The target was a PD(D/E)XK endonuclease domain-containing protein from Natrialbaceae.

Target sequence: MSSGESTNEKGERNEREAANILGRVYGKGNVDKVDAYSNTDPLGFIDVLAAKDPWPVRFVQVKTNRFPPKQQLEYAATADKFDESVCPEVWVRVDREGWRFYEFVGEPGEWHCYLEMDTCDYEATVEAFREAVGFYGGGT

Starting minibinder sequence: GRTIRARLTLFNPDAPRPPRTVDVSVTVDDDDADDDDIDDQALLDAAEVQAQGAEGLSEKAIRRLALIAIRAHRRRR

Modelled complex:
Amino acid sequence: MSSGESTNEKGERNEREAANILGRVYGKGNVDKVDAYSNTDPLGFIDVLAAKDPWPVRFVQVKTNRFPPKQQLEYAATADKFDESVCPEVWVRVDREGWRFYEFVGEPGEWHCYLEMDTCDYEATVEAFREAVGFYGGGT
Amino acid sequence: GRTIRARLTLFNPDAPRPPRTVDVSVTVDDDDADDDDIDDQALLDAAEVQAQGAEGLSEKAIRRLALIAIRAHRRRR
Repeated sequence: MSSGESTNEKGERNEREAANILGRVYGKGNVDKVDAYSNTDPLGFIDVLAAKDPWPVRFVQVKTNRFPPKQQLEYAATADKFDESVCPEVWVRVDREGWRFYEFVGEPGEWHCYLEMDTCDYEATVEAFREAVGFYGGGT
Repeated sequence: GRTIRARLTLFNPDAPRPPRTVDVSVTVDDDDADDDDIDDQALLDAAEVQAQGAEGLSEKAIRRLALIAIRAHRRRR
């Protein structure tokens, strides 16, 4: 199939999908995607953020296909500025395979993959993410 | 007490060998581990945390690992 989608358009699509996945769990009004007209991520890290008590605040950097070691180190330096109540994350959309979800652990670049999809199916991804982030406040 | 355990595989760009494995133990009051009214951070703040394989990780990093273990435990319920 010929591609009608540029690299920038693909990145924007992946950022929108990440925001939508977060929105399905946090609620649409509690998720903010960095405006495409802005030429900087907040703190050089955040493409999407989500905040709703009692869920942890999530700061998400969205990557396409790769999370290379240099970026693992670069993002760790920024992520380490937050205490553990904030969840800095990197979500990698791998072509034809699906999303991989990494959470920050510590410098100098310790990341934990807490969910790796084997499908690009959006609804399956939403449900897997909902299950992976656990239960917050719903029983109270 | 109740001990929550997790084995976590971490990516480390300075490691030329397979990713590092950390074993985390989080010990909390029996009644608190499954109490949905106690959030994960509050549970962590009251916990005793031990980690094996965490050489060089800061106390903050170890607390993040403990939160991961707590969340994994609570979602399996």

All structures and binding effects described here came from computational prediction, not from experiments.

## Trial 1: positions 9 and 11

The binder received glycine in place of Thr9 and arginine in place of Phe11, both in its first strand. Thr9 had grazed target Trp111 and His112, while Phe11 had rested against target Tyr102 and formed a backbone hydrogen bond with Trp111.

The prediction flagged a large affinity loss, leaving the starting design as the current lead. No reliable pose emerged. Glycine may have loosened the strand, or arginine may have suited its aromatic neighbors poorly.

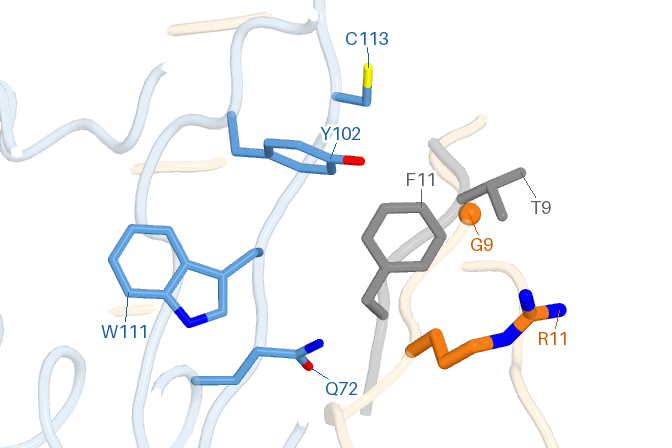
Arginine in place of Phe11 and glycine in place of Thr9, overlaid near target Tyr102 and Trp111, with old side chains gray, new ones orange and target residues blue. Each close-up shows one of several predicted models, with close polar atoms joined by dashes; only those that persist from model to model count as bonds in the text.

## Trial 2: positions 8 and 40

Isoleucine went in place of Leu8, which had leaned on target His112, and proline in place of Asp40, a second-helix residue that had brushed target Tyr136.

The variant was predicted to bind better and became the current lead. Ile8 kept the His112 contact, Pro40 met target Phe135, and binder Arg71 gained a salt bridge to target Glu103, although binder Asn12 lost target Glu110. Isoleucine's preference for strands or proline's nonpolar ring could have helped.

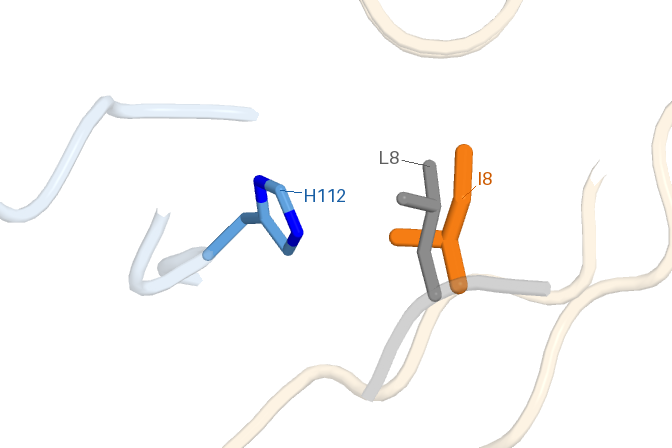
Isoleucine in place of Leu8, beside target His112.

## Trial 3: positions 11 and 72

This trial put methionine in place of Phe11 and glutamine in place of Ala72. Phe11 had touched target Tyr102 and Cys113 and bonded to the Trp111 backbone; Ala72, in the third helix, had no lasting partner.

The computed effect on binding was positive, and both substitutions were carried forward. Met11 kept the backbone bond but lost the other contacts, and Gln72 only skimmed target His112. The contacts did not explain the gain.

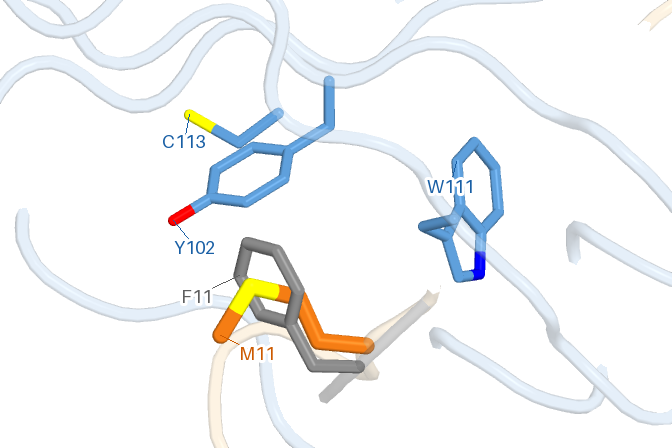
Methionine in place of Phe11, near target Tyr102, Trp111 and Cys113.

## Trial 4: positions 10 and 61

Tyrosine was tried in place of Leu10, and leucine in place of Ala61 in the third helix. Both old residues had sat against target Val105, with Leu10 also reaching Glu110.

Predicted binding was much weaker than the current lead's, and the pair was dropped. The complex could not be modelled with confidence. Two larger side chains may have overcrowded the space around Val105.

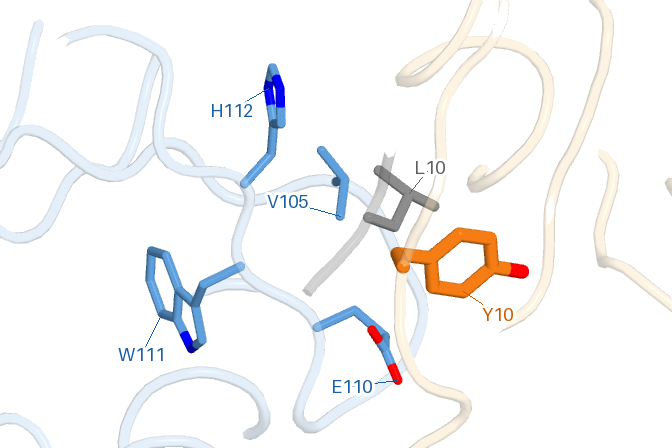
Tyrosine in place of Leu10, near target Val105, Glu110, Trp111 and His112.

## Trial 5: positions 14 and 15

A binder loop took tyrosine in place of Asp14 and leucine in place of Ala15. Asp14 had hydrogen-bonded to the backbone of target Phe67, and Ala15 had lightly touched target Pro69 and Gln72.

The prediction indicated little change in affinity, so the current lead stayed. Neither new residue found a steady partner. Gains nearby, such as binder Leu10 meeting target His112, may have offset the loop's losses.

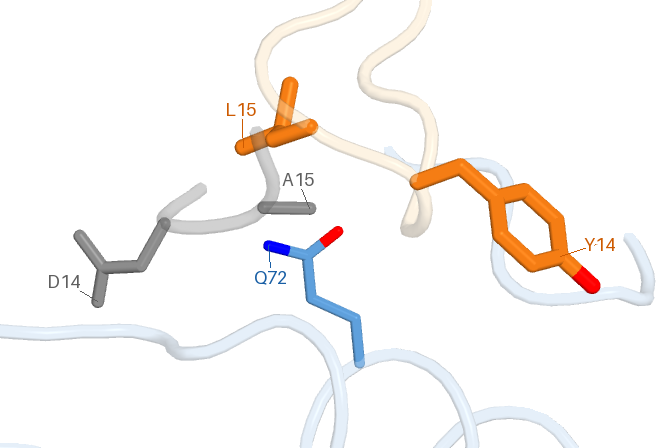
Tyrosine in place of Asp14 and leucine in place of Ala15, overlaid near target Gln72.

## Trial 6: positions 67 and 71

The third helix received tyrosine in place of Leu67 and glutamine in place of Arg71. Leu67 had lain against target Glu84. Arg71 had formed a salt bridge with target Glu103, bonded to the Ala132 backbone and touched Val133.

The variant was expected to bind far worse and was set aside. Its placement was uncertain. Neutral glutamine could not supply the salt bridge, and tyrosine's bulk may also have interfered.

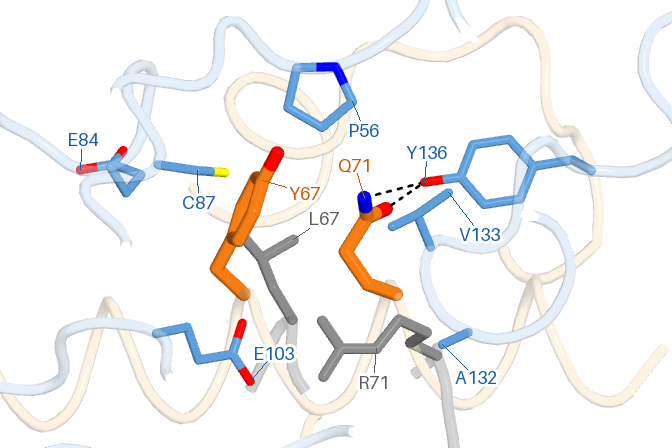
Glutamine in place of Arg71 and tyrosine in place of Leu67, near target Glu84, Glu103 and Ala132.

## Trial 7: positions 10 and 75

Glutamate went in place of Leu10, the neighbor of target Val105 and Glu110, and leucine in place of Arg75, which had touched target Ala132.

The modelled effect on binding was strongly negative, and neither was kept. No dependable pose was found. Glutamate would have traded a hydrophobic contact for a negative charge beside Glu110, a plausible cause, though Leu75 may have contributed.

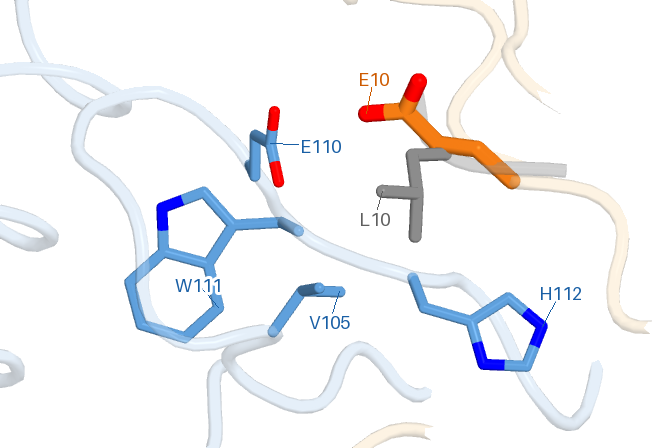
Glutamate in place of Leu10, near target Val105 and Glu110.

## Trial 8: positions 11 and 64

The substitutions were tyrosine in place of Met11 and glutamate in place of Arg64. Met11 had bonded to the backbone of target Trp111. From the third helix, Arg64 had hydrogen-bonded to the backbones of target Phe82, Asp83 and Val86 and pressed against Glu84, Phe104 and Val105.

Binding was predicted to weaken greatly, and the current lead stood. The binder adopted a different pose, with Tyr11 at target Lys33 and Glu64 against target Phe59 and Val86, near the like-charged Asp83. Glutamate cannot donate arginine's hydrogen bonds, so an anchor had probably been lost.

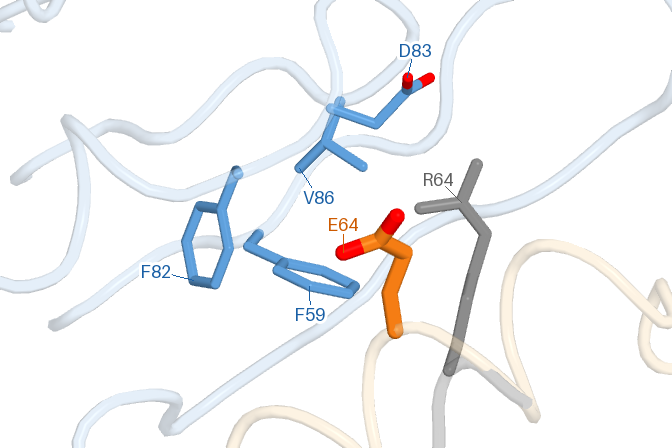
Glutamate in place of Arg64, overlaid near target Phe59, Phe82, Asp83 and Val86.

## Trial 9: positions 15 and 63

Leucine was placed at Ala15, on the fringe of target Pro69 and Gln72, along with histidine in place of Arg63, a salt-bridge partner of target Glu84.

A large predicted affinity loss ruled the pair out, and no convincing complex formed. Because Leu15 had been tolerated in trial 5, suspicion fell on histidine, which is shorter than arginine and mostly uncharged.

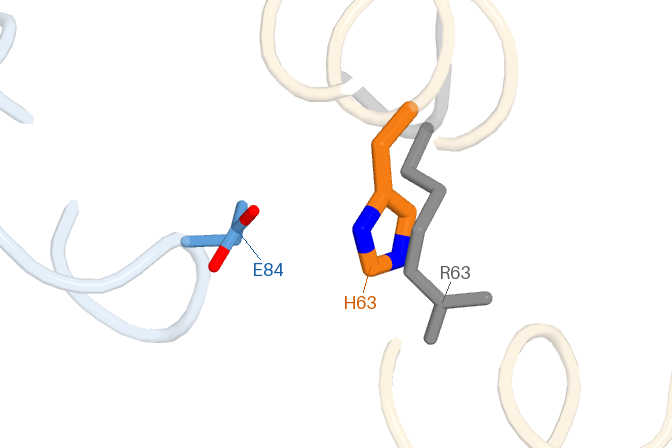
Histidine in place of Arg63, beside target Glu84.

## Trial 10: positions 8 and 10

The first strand took methionine in place of Ile8, which had contacted target His112, and alanine in place of Leu10, which had covered target Val105 and Glu110.

The variant was computed to bind much worse and was discarded. Its pose remained unresolved. Alanine was probably too small to fill leucine's space, though methionine's role was not tested separately.

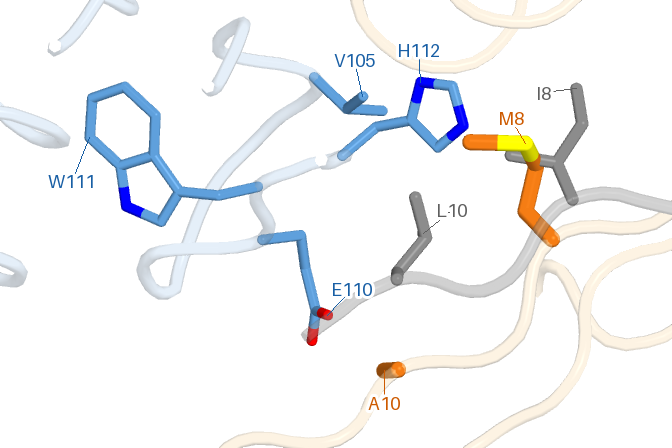
Alanine in place of Leu10 and methionine in place of Ile8, overlaid near target Val105, Glu110 and His112.

## Trial 11: positions 13 and 57

Two loops changed, with glutamate in place of Pro13 and lysine in place of Leu57. Pro13 had nestled among target Phe67, Tyr102 and Trp111, whereas Leu57 had only grazed target Glu107 and Glu110.

The predicted effect on binding was sharply negative, and the current lead remained. No pose could be trusted. A flexible, charged residue was probably a poor replacement for proline among aromatic rings.

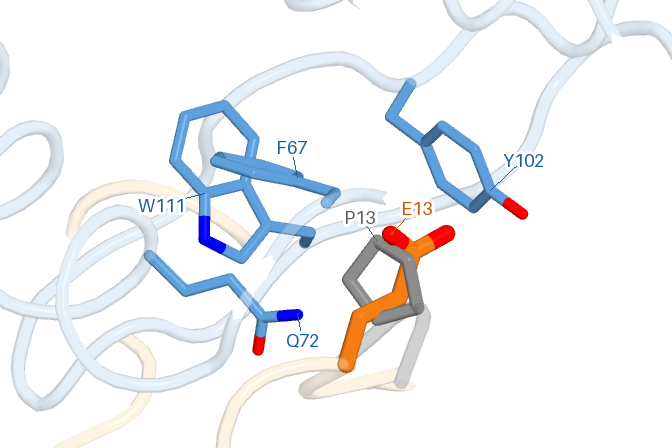
Glutamate in place of Pro13, overlaid near target Phe67, Tyr102 and Trp111.

## Trial 12: positions 60 and 71

The third helix gained phenylalanine in place of Lys60 and isoleucine in place of Arg71. Lys60 had bonded to the backbone of target Asp80 and touched Asp83; Arg71 had engaged target Glu103, Ala132 and Val133.

Modelled binding fell far below the current lead's, so both were rejected. The binder had no well-defined placement. Removing positive charges that faced acidic residues was a likely reason.

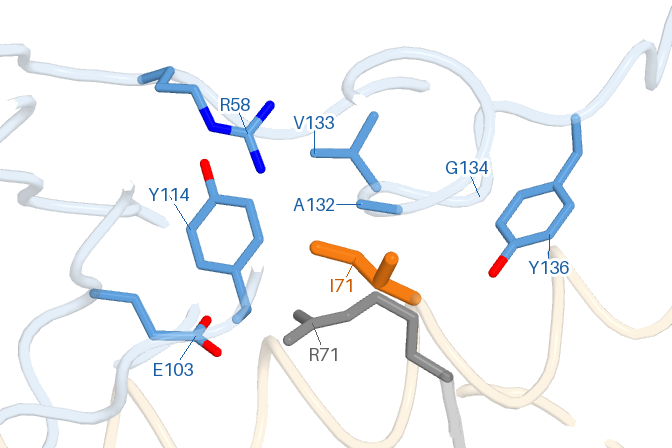
Isoleucine in place of Arg71, overlaid near target Glu103, Ala132 and Val133.

## Trial 13: positions 11 and 68

Phenylalanine returned in place of Met11, the backbone partner of target Trp111, together with arginine in place of Ile68, which had rested on target Glu103 and His112.

The prediction signalled a large affinity loss, and the pair was not adopted. No credible pose appeared. Earlier leads had accommodated Phe11, so the likelier cause was a long, charged arginine in a spot suited to compact hydrophobic packing.

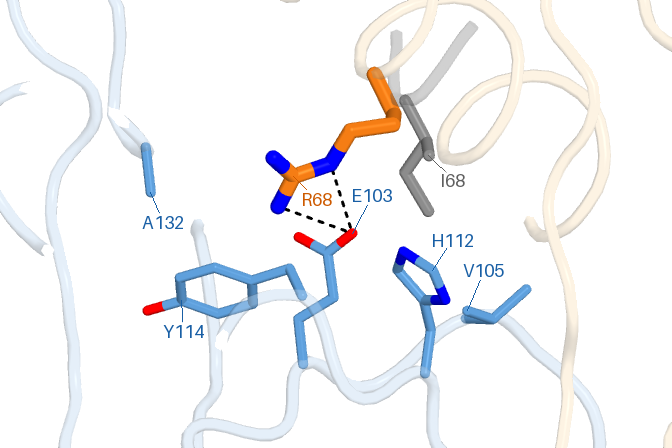
Arginine in place of Ile68, near target Glu103, Val105 and His112.

## Trial 14: positions 11 and 48

Proline went in place of Met11, again the partner of target Trp111, and lysine in place of Glu48, which had made no steady target contact.

The variant was predicted to bind far worse and went no further. Its docking was uncertain. Proline lacks a backbone amide hydrogen and distorts strands, so it may have broken the pairing with Trp111.

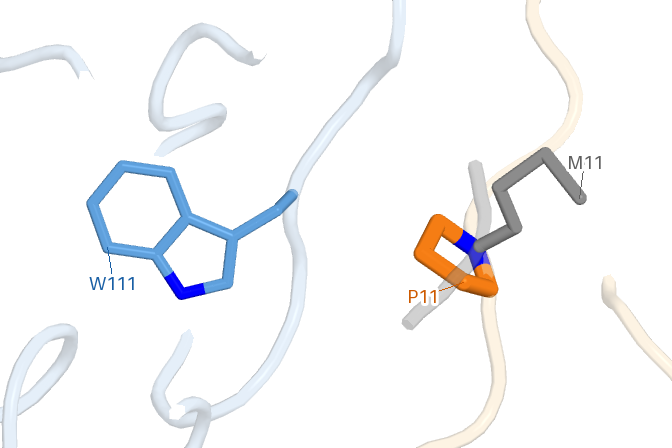
Proline in place of Met11, beside target Trp111.

## Trial 15: positions 36 and 74

This trial used isoleucine in place of Asp36, in a loop, and tyrosine in place of Arg74, in the third helix. Both old residues had only brushed target Tyr136.

The computed effect on binding was about neutral, leaving the current lead unchanged. Ile36 had no stable partner, and Tyr74 still only skimmed Tyr136, suggesting that both were peripheral. Binder Arg75 gained contact with target Glu131, while binder Arg71 lost its salt bridge, which was therefore apparently not essential.

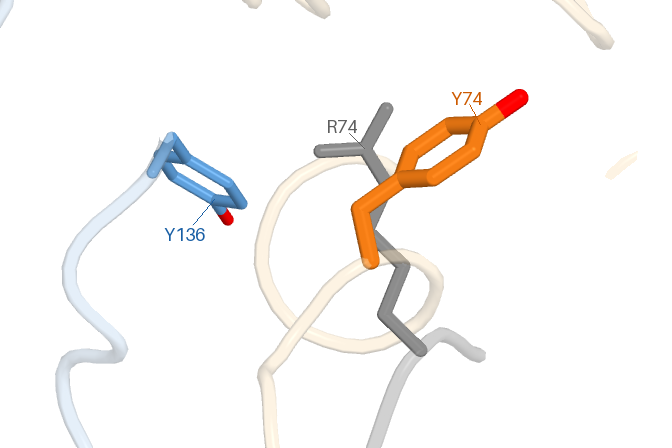
Tyrosine in place of Arg74, beside target Tyr136.

## Trial 16: positions 20 and 68

Isoleucine was put in place of Arg20, a second-strand residue salt-bridged to target Glu110, and glycine in place of Ile68, the neighbor of target Glu103 and His112.

Predicted binding weakened severely, and neither was retained. The model settled on no reliable arrangement. The lost charge pair, the lost packing or glycine's tendency to destabilize helices could each have been responsible.

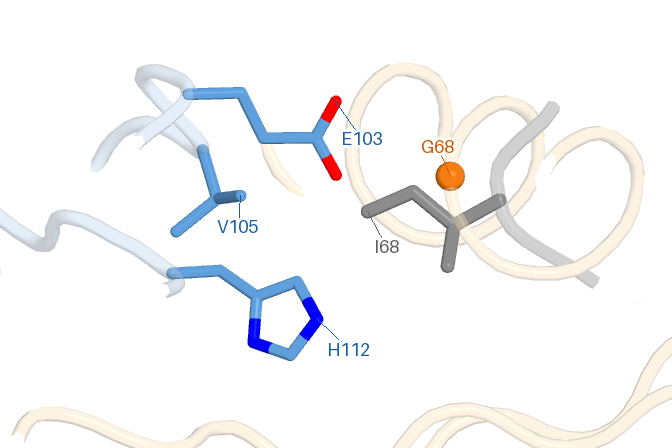
Glycine in place of Ile68, near target Glu103, Val105 and His112.

## Trial 17: positions 10 and 67

The binder took arginine in place of Leu10, next to target Val105 and Glu110, and isoleucine in place of Leu67, next to target Glu84.

A large affinity loss was predicted, and the current lead held. The pose was again undetermined. Aromatic, acidic, small and basic replacements for Leu10 had all fared badly, suggesting that its size and hydrophobicity mattered, although each came with another substitution.

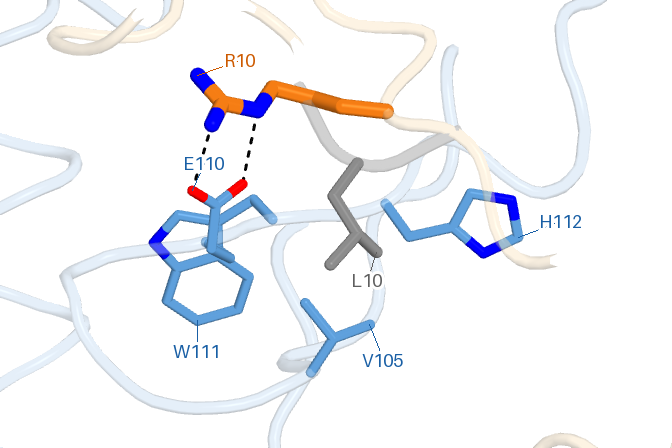
Arginine in place of Leu10, near target Val105 and Glu110.

## Trial 18: positions 41 and 71

Isoleucine went in place of Gln41, which had hydrogen-bonded from the second helix to target Glu84, and phenylalanine in place of Arg71, the partner of target Glu103, Ala132 and Val133.

The variant was expected to bind much worse and was dropped. Ile41 lay against target Glu84 and Ser85 without the hydrogen bond, Phe71 found no steady partner, and binder Arg63 stopped packing against Glu84. Nonpolar side chains apparently could not replace the polar interactions, despite new contacts with target Glu107 and Gly109.

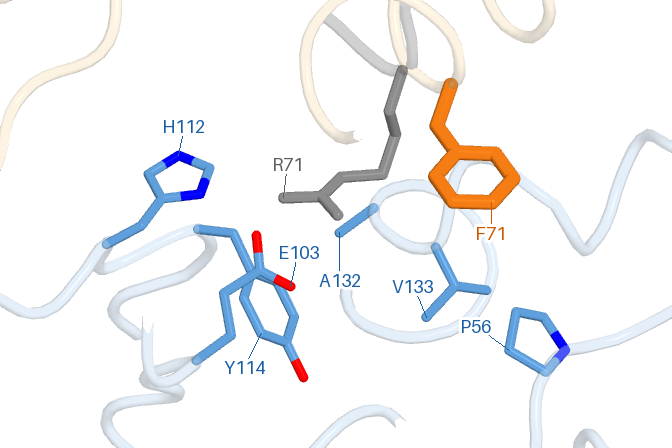
Phenylalanine in place of Arg71, near target Glu103, Ala132 and Val133.

## Trial 19: positions 12 and 43

The substitutions were histidine in place of Asn12, a loop residue hydrogen-bonded to target Gln72, and valine in place of Leu43, a second-helix residue with no regular target contact.

The predicted effect on binding was positive, and the variant became the current lead. His12 lay against target Glu110 and hydrogen-bonded to it, while Val43 made no steady contact. Binder Ala15 also met target Pro69, and binder Asp36 met target Phe135. Histidine may have seated the loop better, though an indirect effect of valine remained possible.

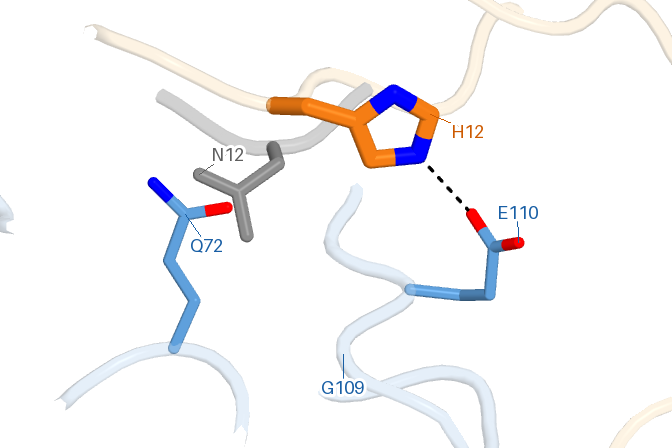
Histidine in place of Asn12, near target Gln72, Gly109 and Glu110.

## What the predictions favored

The best design came from trial 19 and carried Ile8, Met11, His12, Pro40, Val43 and Gln72. It had a confidently modelled interface and was predicted to bind far better than the start.

Final sequence: GRTIRARITLMHPDAPRPPRTVDVSVTVDDDDADDDDIDPQAVLDAAEVQAQGAEGLSEKAIRRLALIAIRQHRRRR

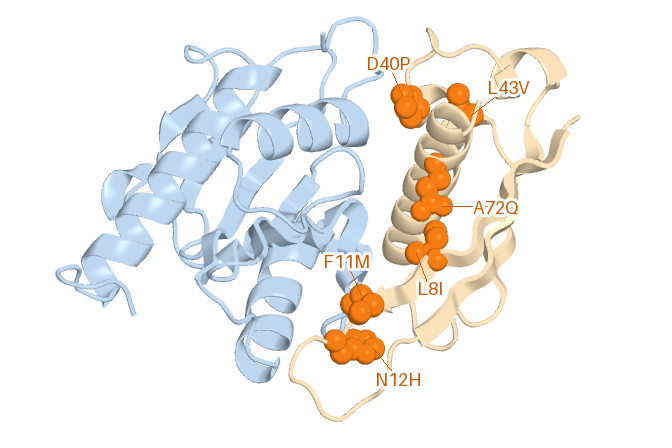
The final complex, with the target pale blue, the binder pale orange and side chains that differ from the start as orange spheres.

Because substitutions came in pairs, individual preferences remained inferences. The predictions favored a binder strand paired with the backbone of target Trp111 through Met11, and a hydrophobic core of contacts: binder Leu10, Ala61 and Leu65 around target Val105, Ile8 and Ile68 at target His112, and Pro13 against target Phe67 and Tyr102.

Around that core, they favored positive charges and hydrogen-bond donors facing acidic groups and backbone oxygens. Binder Arg64 anchored the target's Phe82 to Val86 stretch, Lys60 paired with target Asp80, and Arg71 with target Glu103. Binder Gln41 and Arg63 engaged target Glu84, supported by Leu67, while binder His12, Arg17 and Arg20 gathered at target Glu110.

Binder positions 14, 15, 36 and 74 tolerated change without predicted gain. The predictions argued against resizing or charging Leu10, putting charge at Pro13 or Ile68, placing glycine or proline in the contacting strand or glycine at position 68, and stripping positive charge from positions 60, 63, 64 and 71.